Q: The target is the dATP/dGTP diphosphohydrolase N-terminal domain-containing protein from an Actinomycetota bacterium.

Target sequence: MPEYGYTVIKKQIIYDDPKARRKFLSGKPDDYRGFEKHRKPHQSKSNPQLGYYWGLLVLEVTKALKALGWTVTVGRHRTSFEREWNQDDTHEWLKHNGARVGDAGENVTLSEHDLEQCSKFITNVLWICEHWLKMDIEKLKAKQPKEKDNE

Starting minibinder: SEAPFQALLDRIIDAFAAEGQELVFFRPPGATTPRQLLRAAVDDFTFSGRAEKQSEPIRALFREAAELLQ

Here is the predicted structure of the unmutated complex.
């Protein structure tokens, strides 16, 4: 049975991995009937760092990249054009670069199920925000969720 | 000459289109020539998780592009 973690923000559900949920739904016929069960996540399986990443970091990095003049190029039918950034573009950019540099080392990946890898990846994203993008890192860190039981 | 770089970029675009896809990559500020665009596409392909999801024909074209850019 699939499980999709989420956070409620402004009375809306924000899924931790919206692509996984869309993929599950895309495999269902139009008349599919099912049930959803909503429960608090197991404390060891909840990852608020993903909400921080998708809900804040990706958005702020998108703004910074656009301000610096980065663009997305799309090639189709032997032509190319630039299009608006979306959050998936920024995520792919951060995956590309966050795995290669920063204080948490190299070859770090964003992981839904490995809290240490997720924390390392976010550390590298924050390093990029500070040193490449020149963002206000103290503001970003102040909004980062704390590990409540490991302080 | 920029012609070999543009020709290979066109072949890559055509390969994506043949599979019902679009070539999408990040353009750094100031990248305007076919060589620069091909380099940006190769870098994006090489260092992202997208390469693992592509067919062998597409991956082969990117290997050819990396050789041309050396």
């Amino acid at each position: 049975m699939p499980e999709y973690g989420y956070t409620v923000i402004k009375k809306q559900i924000i899924y931790d991995d919206p692509k996984a949920r869309r993929k599950f739904l895309s495999g269902k016929p139009d008349d599919y009937r099912g049930f959803e069960k909503h429960r608090k996540p197991h404390q060891s399986k909840s990852n608020p760092q993903l909400g921080y990443y998708w809900g804040l970091l990706v958005l702020e990095v998108t703004k910074a990249l656009k301000a610096l003049g980065w663009t997305v190029t799309v090639g189709r039918h032997r032509t190319s054009f630039e299009r608006e950034w979306n959050q998936d573009d920024t995520h792919e950019w951060l995956k590309h670069n966050g795995a290669r540099v920063g204080d948490a080392g190299e070859n770090v990946t964003l992981s839904e199920h490995d809290l240490e890898q997720c924390s390392k990846f976010i550390t590298n994203v924050l390093w990029i925000c500070e040193h490449w993008l020149k963002m206000d890192i103290e503001k970003l860190k102040a909004k980062q969720p704390k590990e409540k039981d490991n302080e | 000459s920029e012609a070999p770089f543009q020709a290979l970029l066109d072949r890559i675009i055509d390969a994506f289109a043949a599979e019902g896809q679009e070539l999408v990559f990040f353009r750094p500020p100031g990248a305007t020539t076919p060589r620069q665009l091909l380099r940006a596409a190769v870098d994006d392909f090489t260092f992202s998780g997208r390469a693992e999801k592509q067919s062998e024909p597409i991956r082969a074209l990117f290997r050819e592009a990396a050789e041309l850019l050396q």

A: All structures and binding outcomes here are model predictions, not measurements.

Q: What do R27L and P28W do to the binder?

A: Arg27, on the binder's strand, pairs backbones with target Thr71, hydrogen-bonds to Thr73 and forms a salt bridge with Glu82. Binder Pro28 rests on target Trp70. The predicted effect is strongly negative, with no reliable bound structure. Leucine cannot form the salt bridge, though either mutation could be responsible.

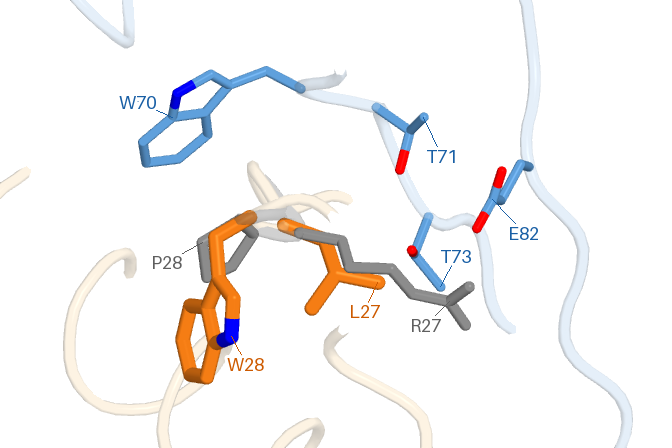
R27L and P28W laid onto the starting pose near target Trp70 and Glu82, with old side chains gray, new ones orange and target residues blue. In every panel, a dashed line is a polar contact in that particular model; the text goes by what most predictions agree on, which may be fewer bonds.

Q: What about E22L, F26V and D43N?

A: Binder Glu22, in a loop, touches target Val74 and pairs with Arg76. Phe26, on the strand, lies against target Trp70, Val72, Trp85, Asp89, Glu92 and Trp93, while helical Asp43 grazes target His96. The mutant is computed to be very unfavorable and finds no convincing placement. Lost charge pairing or valine's short reach may contribute.

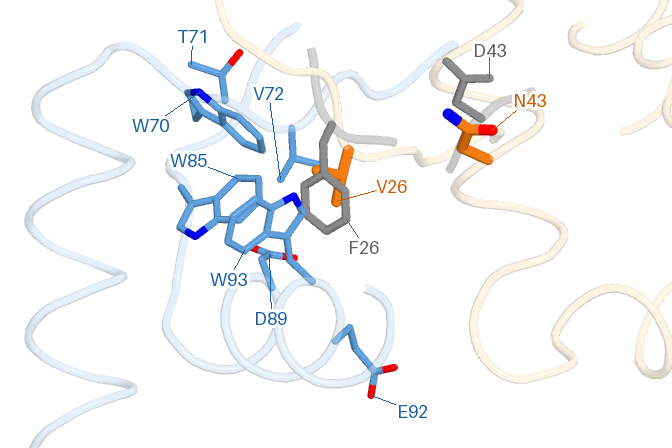
F26V and D43N, with target Trp70, Val72, Trp85 and Trp93.

Q: And D10N, R27K and P29Y?

A: Asp10, in the binder's first helix, brushes target Arg78. Arg27 pairs with target Glu82, and loop residue Pro29 meets target Gly69 and Trp70. The predicted effect is again strongly negative, leaving the binding mode uncertain. Keeping a positive charge at 27 is not enough in this combination.

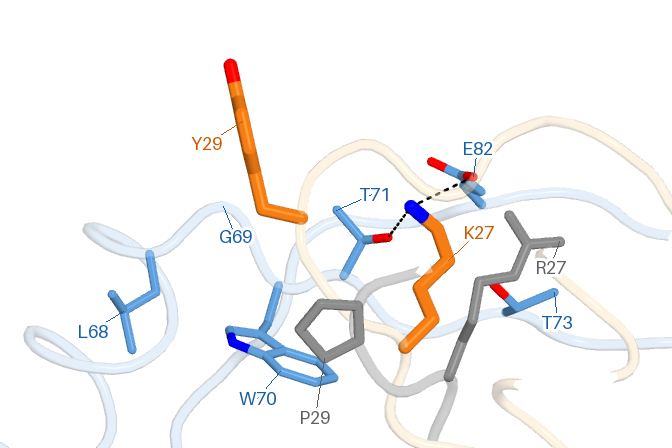
R27K and P29Y, with target Gly69, Trp70 and Glu82.

Q: How do E22R and F26L fare?

A: They replace the partner of target Arg76 and the ring among the target's tryptophans. Together they are computed to be highly unfavorable, and no dependable complex emerges. Arginine facing Arg76 could be repelled.

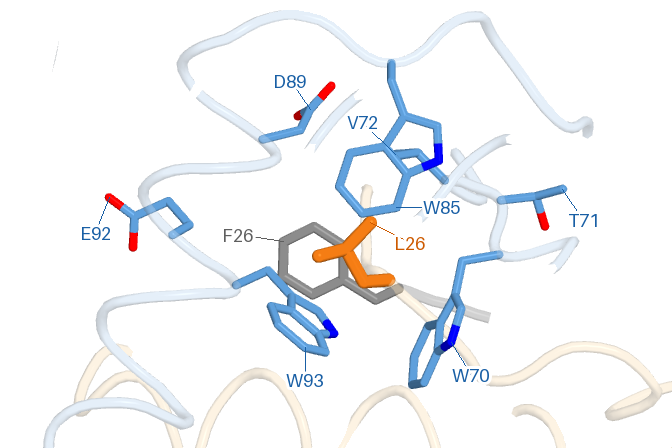
F26L laid onto the starting pose, beside target Trp70, Trp85 and Trp93.

Q: What happens with D14E, R27K and P28D?

A: Asp14, in the binder's first helix, forms a salt bridge with target Arg78; Arg27 and Pro28 contact target Glu82 and Trp70, respectively. The predicted effect is large and negative, with no trustworthy structure. Aspartate may be a poor substitute for proline against an aromatic ring, but its share is unknown.

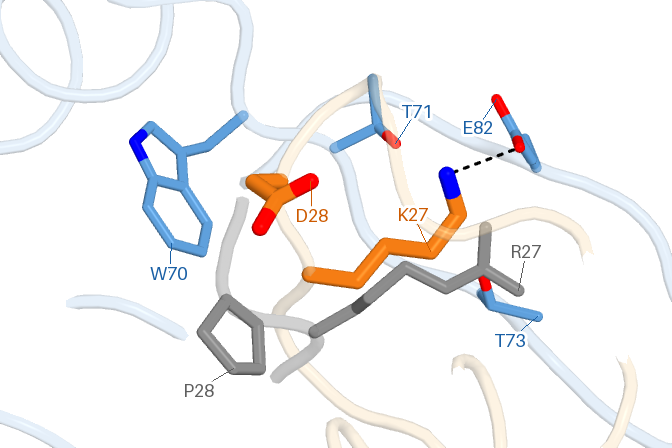
R27K and P28D, with target Trp70, Thr73 and Glu82.

Q: What if E22K is paired with R27L?

A: The original residues form salt bridges with target Arg76 and Glu82. Replacing them is computed to be very unfavorable, and the binder has no settled position. These charge pairs may anchor opposite ends of its strand.

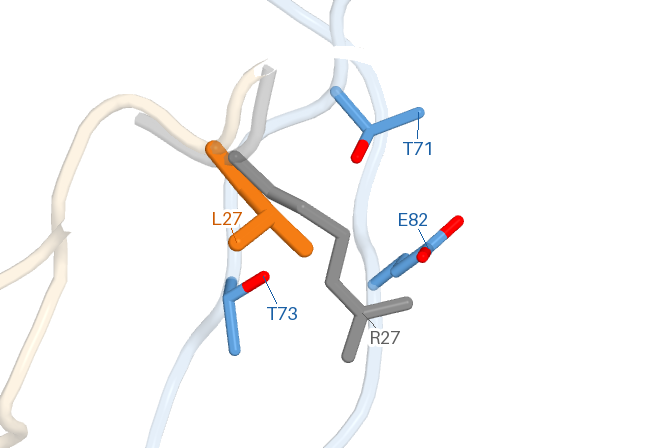
R27L laid onto the starting pose, near target Thr71, Thr73 and Glu82.

Q: What does F26L do alone?

A: Phe26 touches the target's tryptophan-rich patch and neighboring Asp89 and Glu92. The predicted effect is strongly positive, making this the best design so far. Leu26 keeps target Trp70, Val72, Trp85 and Trp93 but leaves the acids. Binder Arg50 gains a salt bridge with target Asp89, while Asp14 loses its bridge to target Arg78. Leucine plausibly satisfies the hydrophobic patch while freeing Asp89. This also implicates E22R in the earlier double mutant.

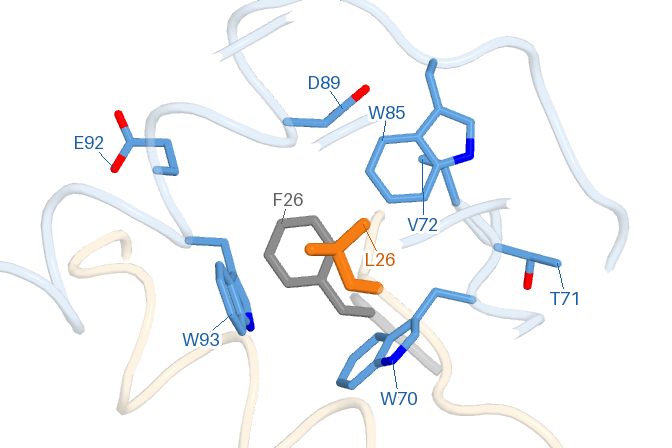
F26L, with target Trp70, Val72, Trp85, Asp89 and Trp93.

Q: From there, what about L26F, F47R and E52A?

A: Leu26 occupies that patch. Phe47, in the binder's second helix, makes a backbone hydrogen bond to target His96, and loop residue Glu52 has no lasting target contact. The mutant is computed to be favorable and becomes the best design so far. Phe26 regains its former contacts, Arg47 leans on target His96, and Ala52 stays clear. Asp14's salt bridge returns and Arg50's disappears. Since position 26 is back where it started, the gain over the starting design comes from F47R, E52A or both, though the contacts do not explain it.

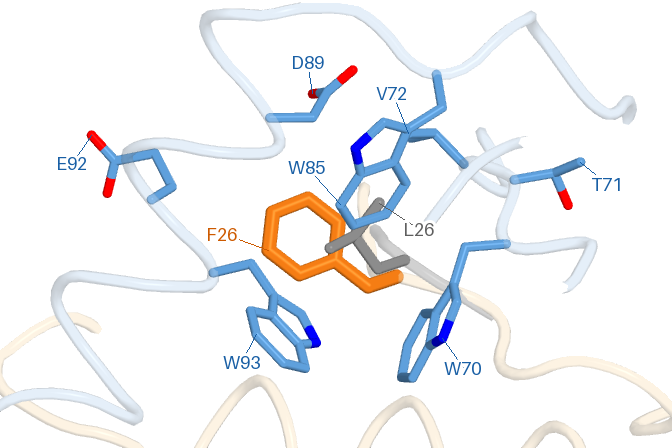
L26F, with target Trp70, Trp85, Glu92 and Trp93.

Q: How about D14A, E22G and L23I on that design?

A: Asp14 and Glu22 pair with target Arg78 and Arg76, and strand residue Leu23 shares a backbone hydrogen bond with target Gly75. The predicted effect is sharply negative. Ile23 keeps that bond and now nestles against Gly75, and binder Ile13 reaches target Arg78, but Ala14 and Gly22 only skim the target. Losing the salt bridges probably outweighs the added packing.

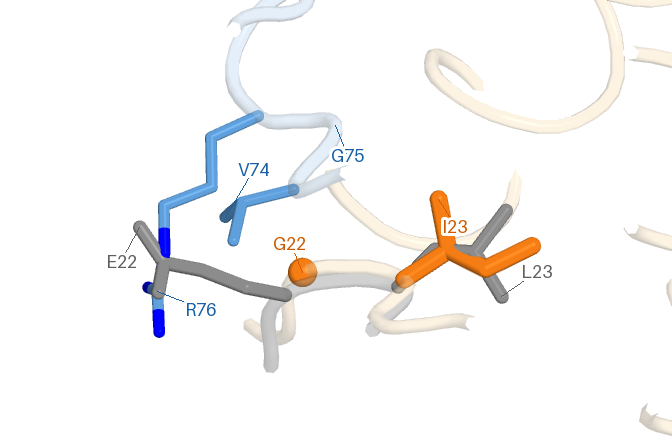
L23I and E22G, with target Val74, Gly75 and Arg76.

Q: And R27Q by itself?

A: Arg27 currently hydrogen-bonds to target Thr71 and pairs with Glu82. This mutation is computed to be highly unfavorable. Gln27 keeps the backbone pairing and hydrogen-bonds to target Thr71, Thr73 and Glu82. Binder Arg47 moves from target His96 to Arg100 and Trp132, while Arg50 meets His96. Neutral hydrogen bonds apparently cannot replace arginine's salt bridge.

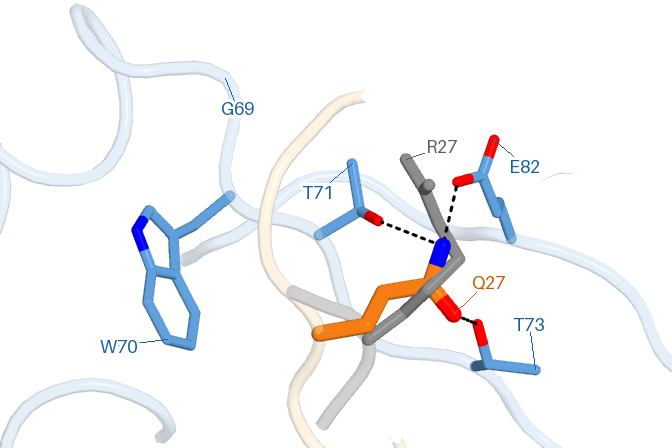
R27Q, with target Thr71, Thr73 and Glu82.

Q: What follows from R27K, P28I and S48A?

A: Arg27 holds target Glu82, Pro28 sits on target Trp70, and helical Ser48 lightly touches target His96 and Arg100. The predicted effect is heavily negative, without a credible bound arrangement. Lysine may not reproduce arginine's forked hydrogen bonding, although it never appears alone.

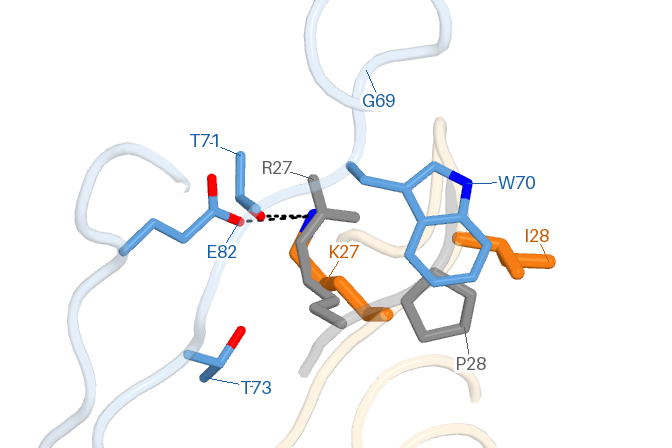
R27K and P28I, with target Trp70, Thr71 and Glu82.

Q: What about V24Q with R27L?

A: On the binder's strand, Val24 contacts target Val74 and Arg27 pairs with target Glu82. The pair is computed to be strongly unfavorable. Gln24 keeps Val74 and adds a hydrogen bond to target Arg83. Leu27 retains the backbone pairing but merely rests against Glu82. Binder Asp10 gains contact with target Arg78, and Arg47 leaves target His96. The missing salt bridge is a likely cause, as with R27Q.

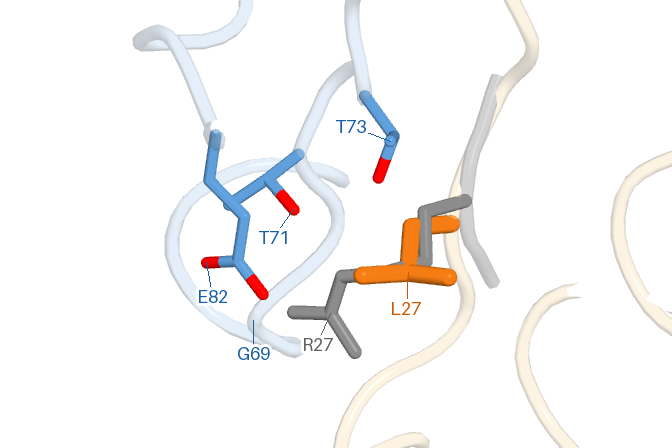
R27L, with target Thr71, Thr73 and Glu82.

Q: How do E22K, F25N and R47M turn out?

A: Glu22 pairs with target Arg76, and Arg47 touches target His96. Strand residue Phe25 lies against target Thr73 and shares a backbone hydrogen bond with it. The predicted effect is very negative, and the complex is unresolved. Charge reversal beside Arg76 is one suspect among these mutations.

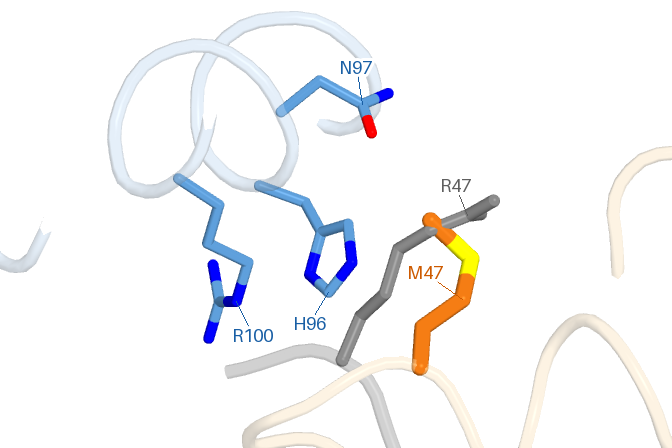
R47M, with target His96, Asn97 and Arg100.

Q: And F25M with P29K?

A: Phe25 covers target Thr73, while Pro29 now meets target Leu68, Gly69 and Trp70. This mutant is computed to be very unfavorable, with no clear docking position. Swapping rings for flexible chains may loosen the packing, the loop or both.

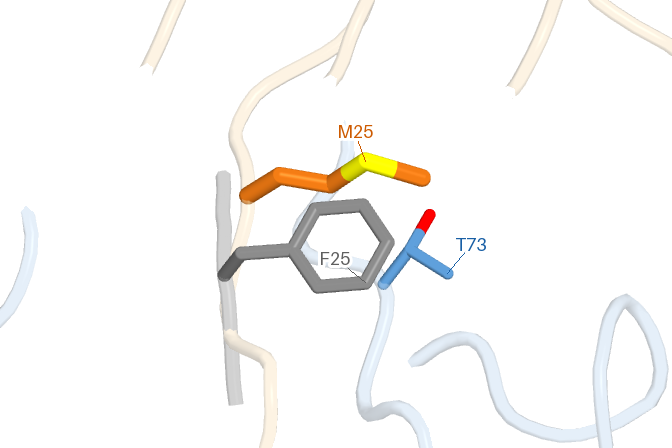
F25M, beside target Thr73.

Q: What do E22T, P28F and P29H do?

A: Glu22 pairs with target Arg76, and both prolines lie against target Trp70. The predicted effect is strongly negative, and no reliable structure results. The mutant gives up a negative charge and the prolines' rigidity, either of which could matter.

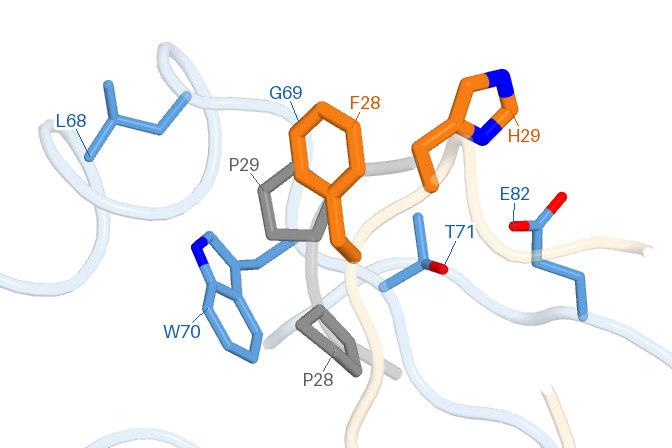
P29H and P28F, with target Leu68, Gly69 and Trp70.

Q: What about E22D and L37K?

A: Glu22 touches target Val74 and pairs with Arg76; Leu37, in the binder's second helix, has no persistent target contact. The mutant is computed to be favorable and is carried forward. Asp22 keeps those contacts and also packs against Arg76, while Lys37 hydrogen-bonds to target Ser80. Binder Asp10 and Ile13 gain contact with target Arg78, and Arg27 bonds to target Thr73 again. The shorter acid and the new polar contact may both help, but neither is isolated.

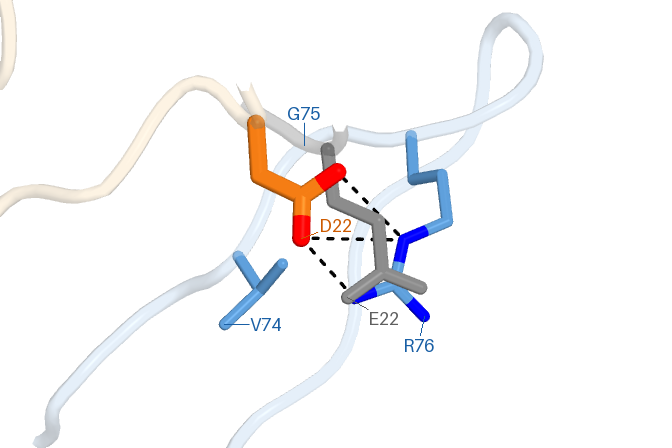
E22D, with target Val74, Gly75 and Arg76.

Q: Which design is best overall?

A: That last mutant, which carries E22D, L37K, F47R and E52A. It is computed to be far more favorable than the start, with a confidently predicted interface.

Final sequence: SEAPFQALLDRIIDAFAAEGQDLVFFRPPGATTPRQKLRAAVDDFTRSGRAAKQSEPIRALFREAAELLQ

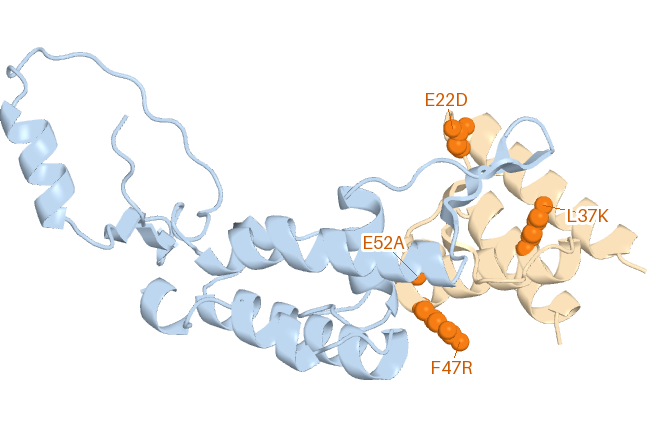
The final complex, with the target pale blue, the binder pale orange and side chains that differ from the start as orange spheres.

Q: What does this target want from a binder?

A: The predictions favor a strand whose residues 23, 25 and 27 pair backbones with target Gly75, Thr73 and Thr71. Position 26 suits a substantial hydrophobic side chain, leucine or phenylalanine, against the target's tryptophans. Around it, they favor arginine at 27 for target Glu82 and acids at 22 and 14 for target Arg76 and Arg78. Lys37 and Arg47 appear in favorable mutants, without individual credit.

They argue against replacing Arg27 or putting a neutral or positive residue at 22. Phe25, Pro28 and Pro29 also seem worth keeping, though these change only alongside other mutations.